# Editing a minibinder against an archaeal gingipain domain protein

A phenylalanine projects from a helix of the target, a gingipain domain-containing protein from Archaea, and the hydrophobic side chains of a 73-residue minibinder gather around it. Beside that helix, the binder's first strand pairs with a target strand through backbone hydrogen bonds. The structures and effects on binding described here are a prediction model's plausible guesses, not measurements.

Target sequence: MYTKEEAKKVIEFALSMGGKTATVIIDDSLWPFKTEMTLTKCDPWWDSGGNLRTNPRYNIDWDTRDTTTGTILAMGSFDFNDLEDGAEKLARQINESKAYLFMGGVAVSSPCSTER

Starting binder: EITITLRRKREEKRLSLISVFLRFTLIFFDAPAEPTRLSDDVVVVYVRGYRIRARRYDDDDDVTYKFVFSPLQ

The predicted pose of the binder on its target:
């Protein structure tokens, strides 16, 4: 199970590097999966009413792939404005997709999450 | 072995592997570290029961930093 605290550290690291985009990739050599997360700092934009919008500030696109075949097993995308919200959304999407992100836990789809 | 890889666009000013590694250890372990340089592009540190080996890879458009964790046991 991927925790909000692990997600927060990944986002903090990506943000600390500067630049418009940064990609963080996490894999465990014991599992044939790797997860790639790309953080983008969003530009301001003009809405259809001519208003300048400065939200959202950030976007994350992520996917988990089979390292042997390259096949995408799960993927998601979301916007956020602050670190806590981004970390919660990332952890939730990873866990709901059962994408097997391997920082603090290792799971096949059934036993690690203590399912009922 | 867990690997964390950071990839970003090459900037006009390059970030050193040691400076990136210090940011990594501060964020992930909330601890300062004193890395040992093995070569120009390879650094190692021991923290919180792990040996972490970091390496920098340069490409035409991207710089990649790879961090490999090995438990000490």
């Amino acid at each position: 199970m991927y925790t909000k605290e692990e997600a927060k550290k990944v986002i903090e690291f990506a943000l600390s590097m500067g630049g418009k985009t940064a990609t963080v990739i996490i894999d465990d050599s014991l599992w044939p999966f790797k997860t790639e997360m790309t953080l983008t700092k969003c530009d301001p934009w003009w809405d259809s009413g001519g208003n300048l919008r400065t939200n959202p500030r950030y976007n994350i696109d992520w996917d988990t792939r089979d390292t042997t075949t390259g096949t995408i097993l799960a993927m998601g995308s979301f916007d956020f404005n602050d670190l806590e919200d981004g970390a919660e959304k990332l952890a939730r999407q990873i866990n709901e997709s059962k994408a097997y992100l391997f920082m603090g836990g290792v799971a096949v789809s059934s036993p690690c999450s203590t399912e009922r | 072995e867990i690997t964390i890889t950071l990839r970003r666009k090459r900037e006009e000013k390059r970030l050193s592997l040691i400076s990136v590694f210090l940011r990594f250890t501060l964020i992930f372990f909330d601890a300062p570290a004193e890395p040992t340089r093995l070569s120009d592009d390879v650094v190692v540190v021991y923290v919180r029961g792990y040996r972490i080996r970091a390496r920098r890879y340069d490409d035409d458009d991207d710089v990649t930093y790879k961090f490999v964790f090995s438990p000490l046991q």

Each trial edits the parent sequence, meaning the best binder so far. Edited positions always belong to the binder.

Trial 1. The edits are I to V at position 2, R to G at 7 and F to M at 67. On the target, I2 touches D28 and M103, R7 pairs with T23 and forms a salt bridge to E36, and F67 meets F13, the central phenylalanine. If these edits are introduced, the predicted verdict for binding is severe impairment. The variant cannot be placed reliably. Glycine may loosen the strand as well as removing the charge, though the three effects cannot be separated.

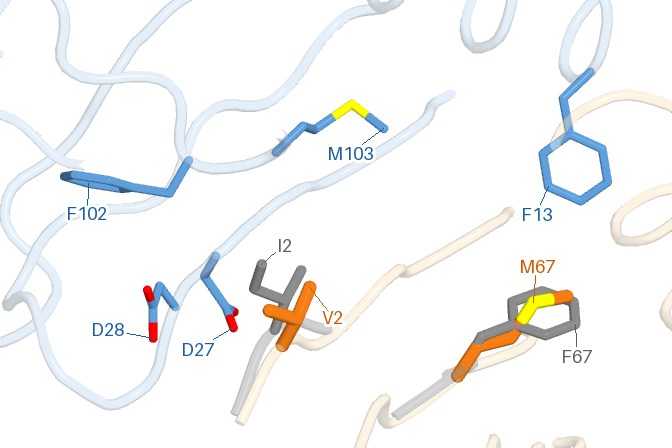
I to V at 2 and F to M at 67, overlaid on the parent's pose, with old side chains gray, new ones orange and target residues, including F13, D28 and M103, blue. Dashes in these pictures mark polar contacts in a single prediction; the discussion ignores those that don't recur across predictions.

Trial 2. Next come I to L at position 27 and Y to L at 65. I27 rests against the target's K9, E12 and F13, while Y65 grazes its M17. Carrying these edits, the binder forms a predicted interaction far weaker than that of the parent sequence. No dependable pose emerges. Leucine branches differently from isoleucine, so shape may matter against the target helix.

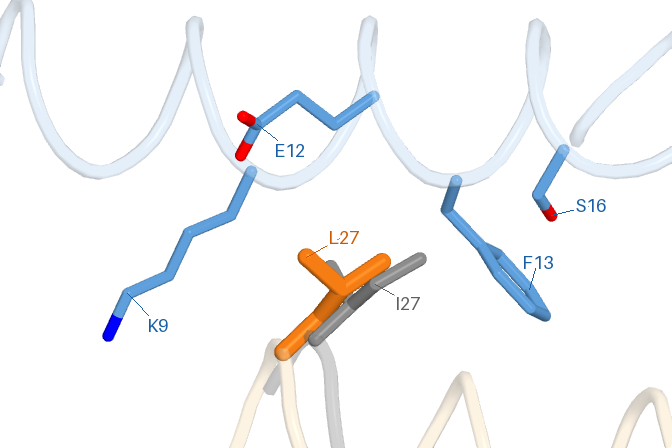
I to L at 27, beside target K9, E12, F13 and S16.

Trial 3. This combines T to A at position 5, R to Q at 8, E to R at 11 and F to I at 24. The old residues respectively pair with target I25, touch M17, brush G19 and touch F13. For this combination, computed binding is much lower. Binder A5 and I24 keep their partners, Q8 moves to the target's G18, T21 and A22, and R11 finds no lasting contact. These changes do not clearly explain so large a drop.

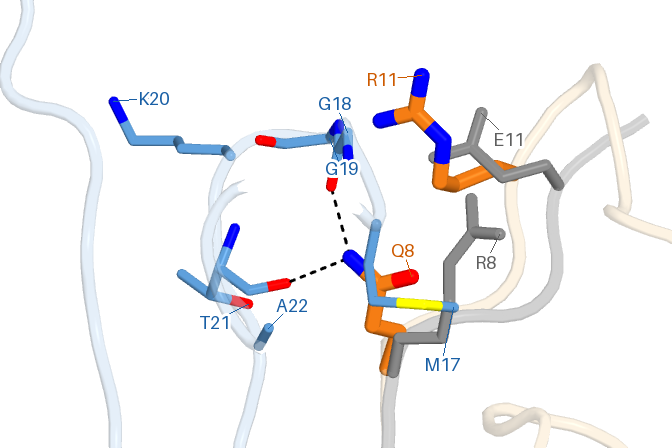
R to Q at 8 and E to R at 11, along target M17 through A22.

Trial 4. The edits are F to A at position 24 and I to L at 27, both helix positions that touch target F13. Next to the parent sequence, this variant is predicted to bind far worse. Both new residues still reach F13, but L27 loses target K9, and contacts shift elsewhere. Alanine may leave a gap, and leucine at 27 has now accompanied two large losses.

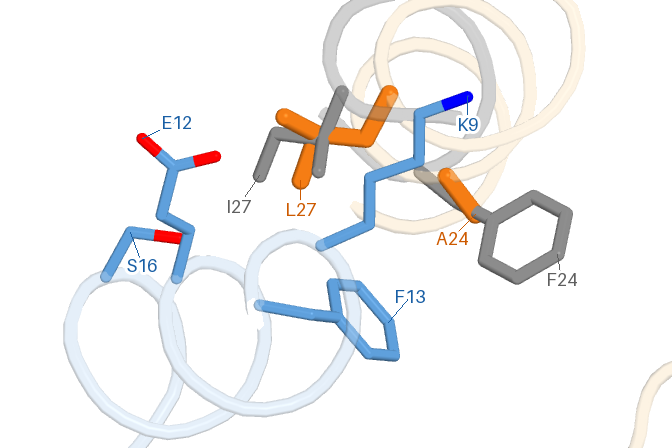
F to A at 24 and I to L at 27, facing target K9, E12 and F13.

Trial 5. Here we have I to T at position 2, R to H at 7 and F to L at 24, replacing residues that meet the target's D28 and M103, T23 and E36, and F13, respectively. The variant binds worse in the prediction. T2 only skims the target, H7 keeps target T23 without the salt bridge, and L24 still meets target F13. The lost charge pair and thinner packing at position 2 are plausible causes.

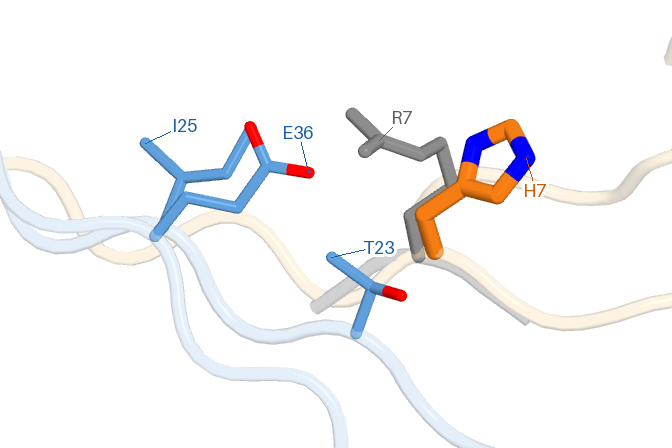
R to H at 7, near target T23, I25 and E36.

Trial 6. The edits are E to I at position 1, V to I at 20 and R to L at 23. E1's backbone bonds to target S29, V20 touches target F13 and M17, and R23 bonds to the backbone of target S16. Swap these in and the expected result is a much weaker binder. Position 1 keeps its bonds, but I20 loses F13 and L23 merely leans on S16. That points tentatively to a poorer fit between the helices.

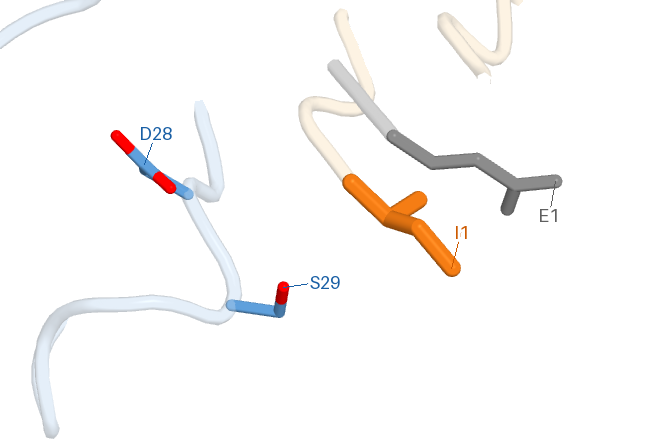
E to I at 1, beside target D28 and S29.

Trial 7. This trial makes D to G at position 30, in a loop, and V to A at 43, in the third strand. Neither old residue has a lasting target contact. With both introduced, the predicted verdict is improvement, and the variant becomes the parent sequence. The new residues have no lasting contact either, so contacts do not explain the gain. An indirect effect on the binder's fold is possible.

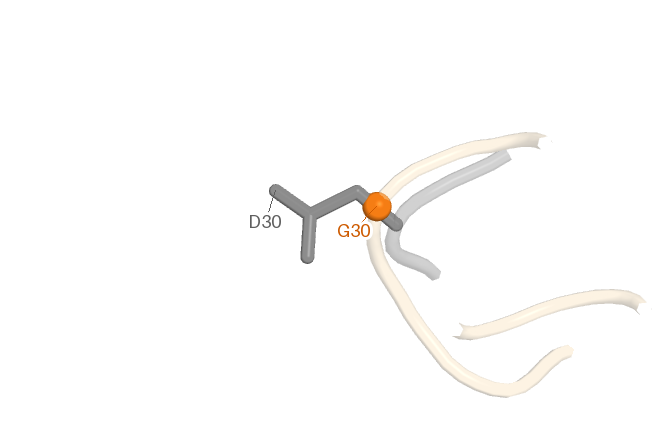
D to G at 30, with no target residue close enough to draw.

Trial 8. The edits are I to F at position 4, which lightly touches target V24 through I26, and R to L at 7, the partner of target E36. Carrying them, the binder forms a weaker modelled interaction than the parent sequence does. F4 presses against the target's F13, V24 and I26, while L7 keeps target T23 but cannot form a salt bridge. Several contacts with the target helix also vanish. The added packing apparently fails to repay these losses.

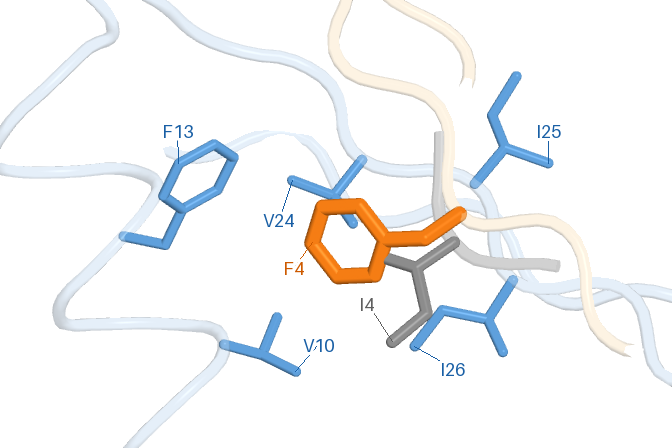
I to F at 4, among target F13, V24 and I26.

Trial 9. Now come E to M at position 1, T to I at 3 and T to V at 5, whose backbones pair with target S29, D27 and I25. For these edits, predicted binding is far lower. All those backbone bonds survive, and only binder I2's contact with target D28 disappears, which hardly explains the size of the loss. Perhaps the threonine hydroxyls suit this face of the strand.

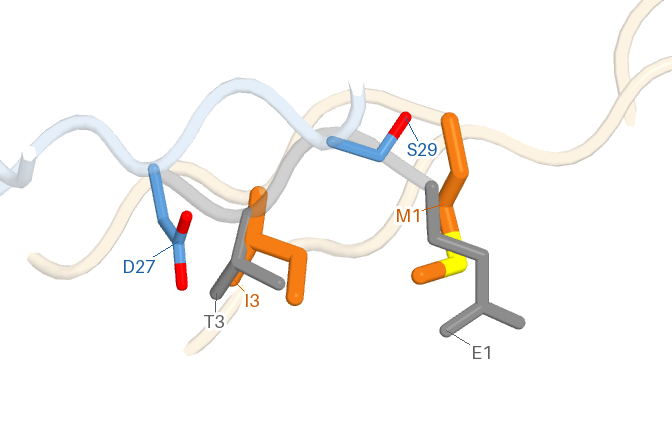
E to M at 1 and T to I at 3, opposite target D27 and S29.

Trial 10. The edits are E to H at position 1, I to H at 27, F to I at 28 and F to M at 67. E1 pairs with target S29, and the others together cover the target's K9, V10, E12 and F13. Next to the parent sequence, the variant is expected to bind worse. H1 keeps its bonds, but H27 loses K9, I28 loses F13 and M67 only grazes that ring. A thinner hydrophobic shell around F13 is the likely cost.

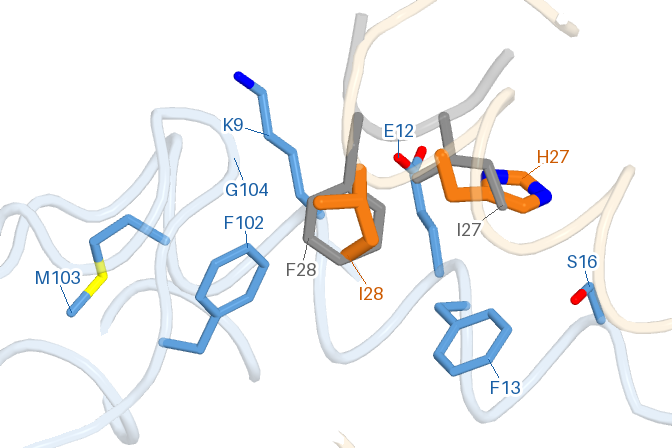
I to H at 27 and F to I at 28, near target K9, E12, F13 and M103.

Trial 11. This combines T to G at position 3, I to M at 4 and L to F at 6. T3 pairs with target D27, I4 skims the target strand, and L6 touches target F13 and M17. The variant is computed to bind worse. G3 keeps the pairing, M4 settles on target I26, and F6 adds target A14 and V24. Contacts alone give no explanation, though glycine may destabilize the strand or phenylalanine may crowd it.

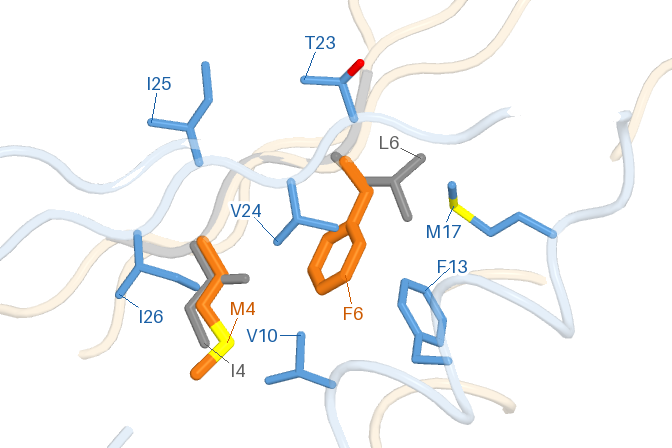
I to M at 4 and L to F at 6, against target F13, M17, V24 and I26.

Trial 12. The edits are R to K at position 7 and R to Y at 8. R7 engages target T23 and E36, while R8 touches target M17 and bonds to its backbone. Swap these in and the binder ends up weaker in the prediction. K7 retains only its backbone bond, and Y8 touches M17 without a hydrogen bond. Lysine preserves the charge yet misses E36, suggesting that arginine's reach matters.

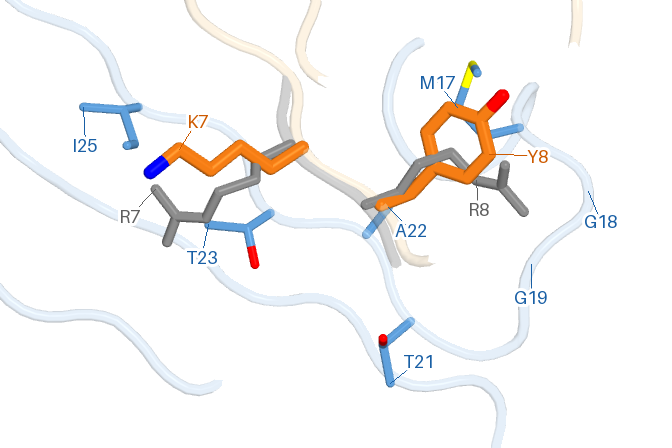
R to K at 7 and R to Y at 8, near target M17, A22 and T23.

Trial 13. Here the edits are I to F at position 2, which touches target D28, and F to I at 28, which covers target K9, V10 and F13. If both are introduced, the computed verdict is impairment. F2 adds the target's I26, G105 and V106, but I28 keeps only a backbone bond to K9. As in trial 10, isoleucine seems too small to replace the ring at 28.

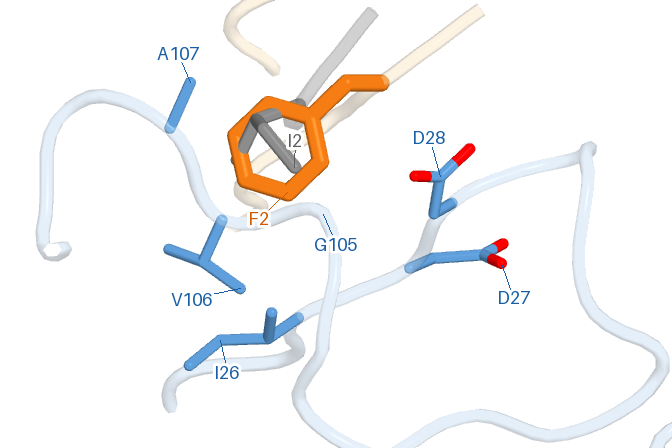
I to F at 2, among target I26, D28, G105 and V106.

Trial 14. The edits are L to F at position 6, R to Q at 23, F to L at 24 and F to I at 67. R23 bonds to target S16, and the rest touch target F13. Carrying these, the binder forms a much weaker predicted interaction than the parent sequence does. F6 and L24 still meet F13, and Q23 bonds to S16, but I67 and the binder's unedited F28 both lose F13. Redistributing bulk around that ring probably spoils the fit.

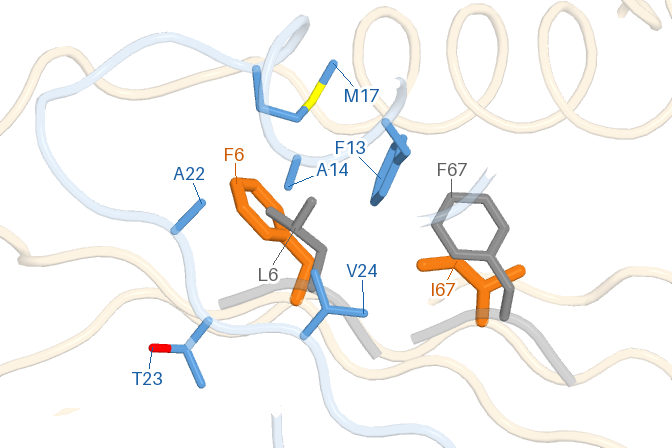
L to F at 6 and F to I at 67, near target F13, M17 and A22.

Trial 15. This combines E to M at position 1, I to L at 2 and R to V at 53. E1 pairs with target S29, I2 touches target D28, and R53 has no lasting target contact. For these edits, predicted binding is higher, and all three enter the parent sequence. M1 keeps the backbone bonds, L2 trades D28 for the target's M103 and V106, and V53 stays off the interface. Binder T5 also gains packing against target I25. Hydrophobic neighbors may suit L2, but no edit can take sole credit.

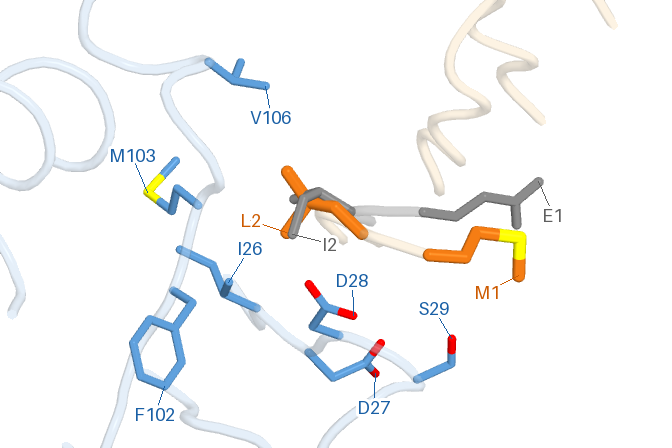
E to M at 1 and I to L at 2, near target D28, S29, M103 and V106.

Trial 16. The edits are M to L at position 1, I to M at 4, I to L at 27 and F to L at 28. M1 pairs with target S29 and I4 skims the target strand. I27 and F28 cover the target helix, with F28 also reaching target M103 and V106. Next to the parent sequence, the variant is predicted to bind far worse. It has no reliable pose to inspect, but earlier losses cast suspicion on positions 27 and 28.

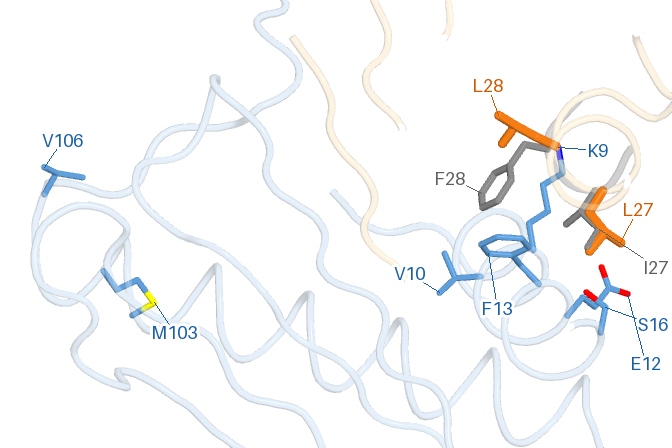
I to L at 27 and F to L at 28, beside target K9, V10, F13 and M103.

Trial 17. The edits are R to I at position 8, L to P at 15, S to E at 19 and F to L at 24. R8 and L15 touch target M17, S19 has no lasting contact, and F24 meets target F13. The variant is predicted to bind better and becomes the parent sequence. The pose shifts: I8 rests on target A22, P15 and E19 graze M17, and L24 keeps F13. The binder's E12 engages target K20, while its L2 leaves target M103 and V106 for D28. The gain may come from this resettling, and position 24 evidently can do without a ring here.

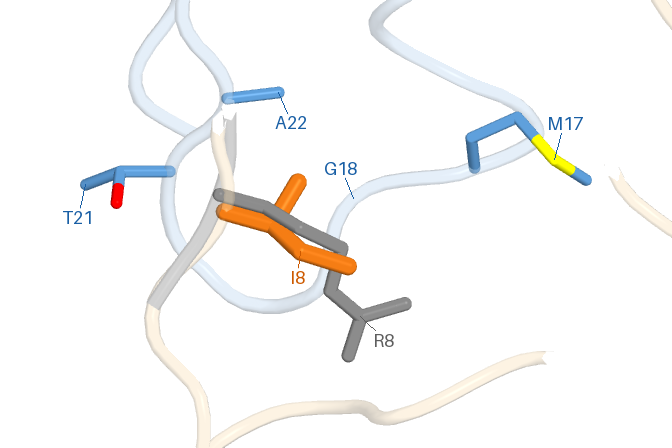
R to I at 8, near target M17, G18, T21 and A22.

The best design combines the edits of trials 7, 15 and 17. It has a confidently modelled interface and is predicted to bind far better than the start.

Final binder: MLTITLRIKREEKRPSLIEVFLRLTLIFFGAPAEPTRLSDDVAVVYVRGYRIVARRYDDDDDVTYKFVFSPLQ

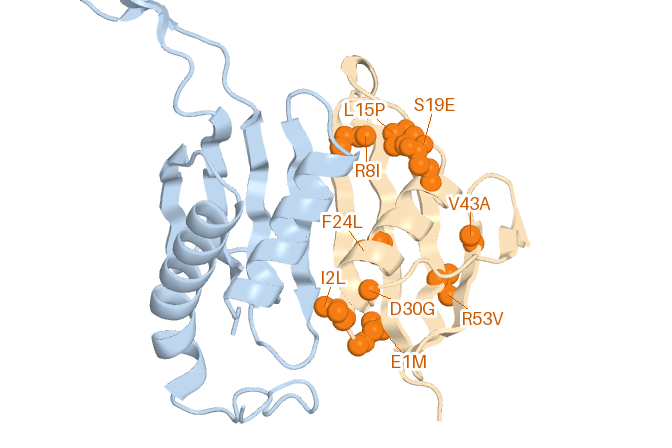
The final complex, with the target pale blue, the binder pale orange and side chains that differ from the start as orange spheres.

So what does this target want? The predictions favor a binder strand whose backbone, at positions 1, 3, 5 and 7, pairs with the target's S29, D27, I25 and T23. Along it they favor threonines at 3 and 5, medium aliphatic side chains at 2, 4, 6 and 8, and arginine at 7, the only residue tried there that forms the salt bridge to target E36.

They also favor a fitted hydrophobic shell around target F13, built from the binder's L6, V20, L24, I27 and F28, with binder R23 lying over target S16 and M17. Position 24 accepts leucine or phenylalanine, whereas every variant that replaces binder I27, F28 or F67 fares worse.

The predictions argue against glycine in the pairing strand, leucine at 27, a smaller residue at 28 and new aromatic bulk at 2, 4 or 6, where extra contacts never come with a better design. Since every trial bundles edits, each of these preferences remains an inference.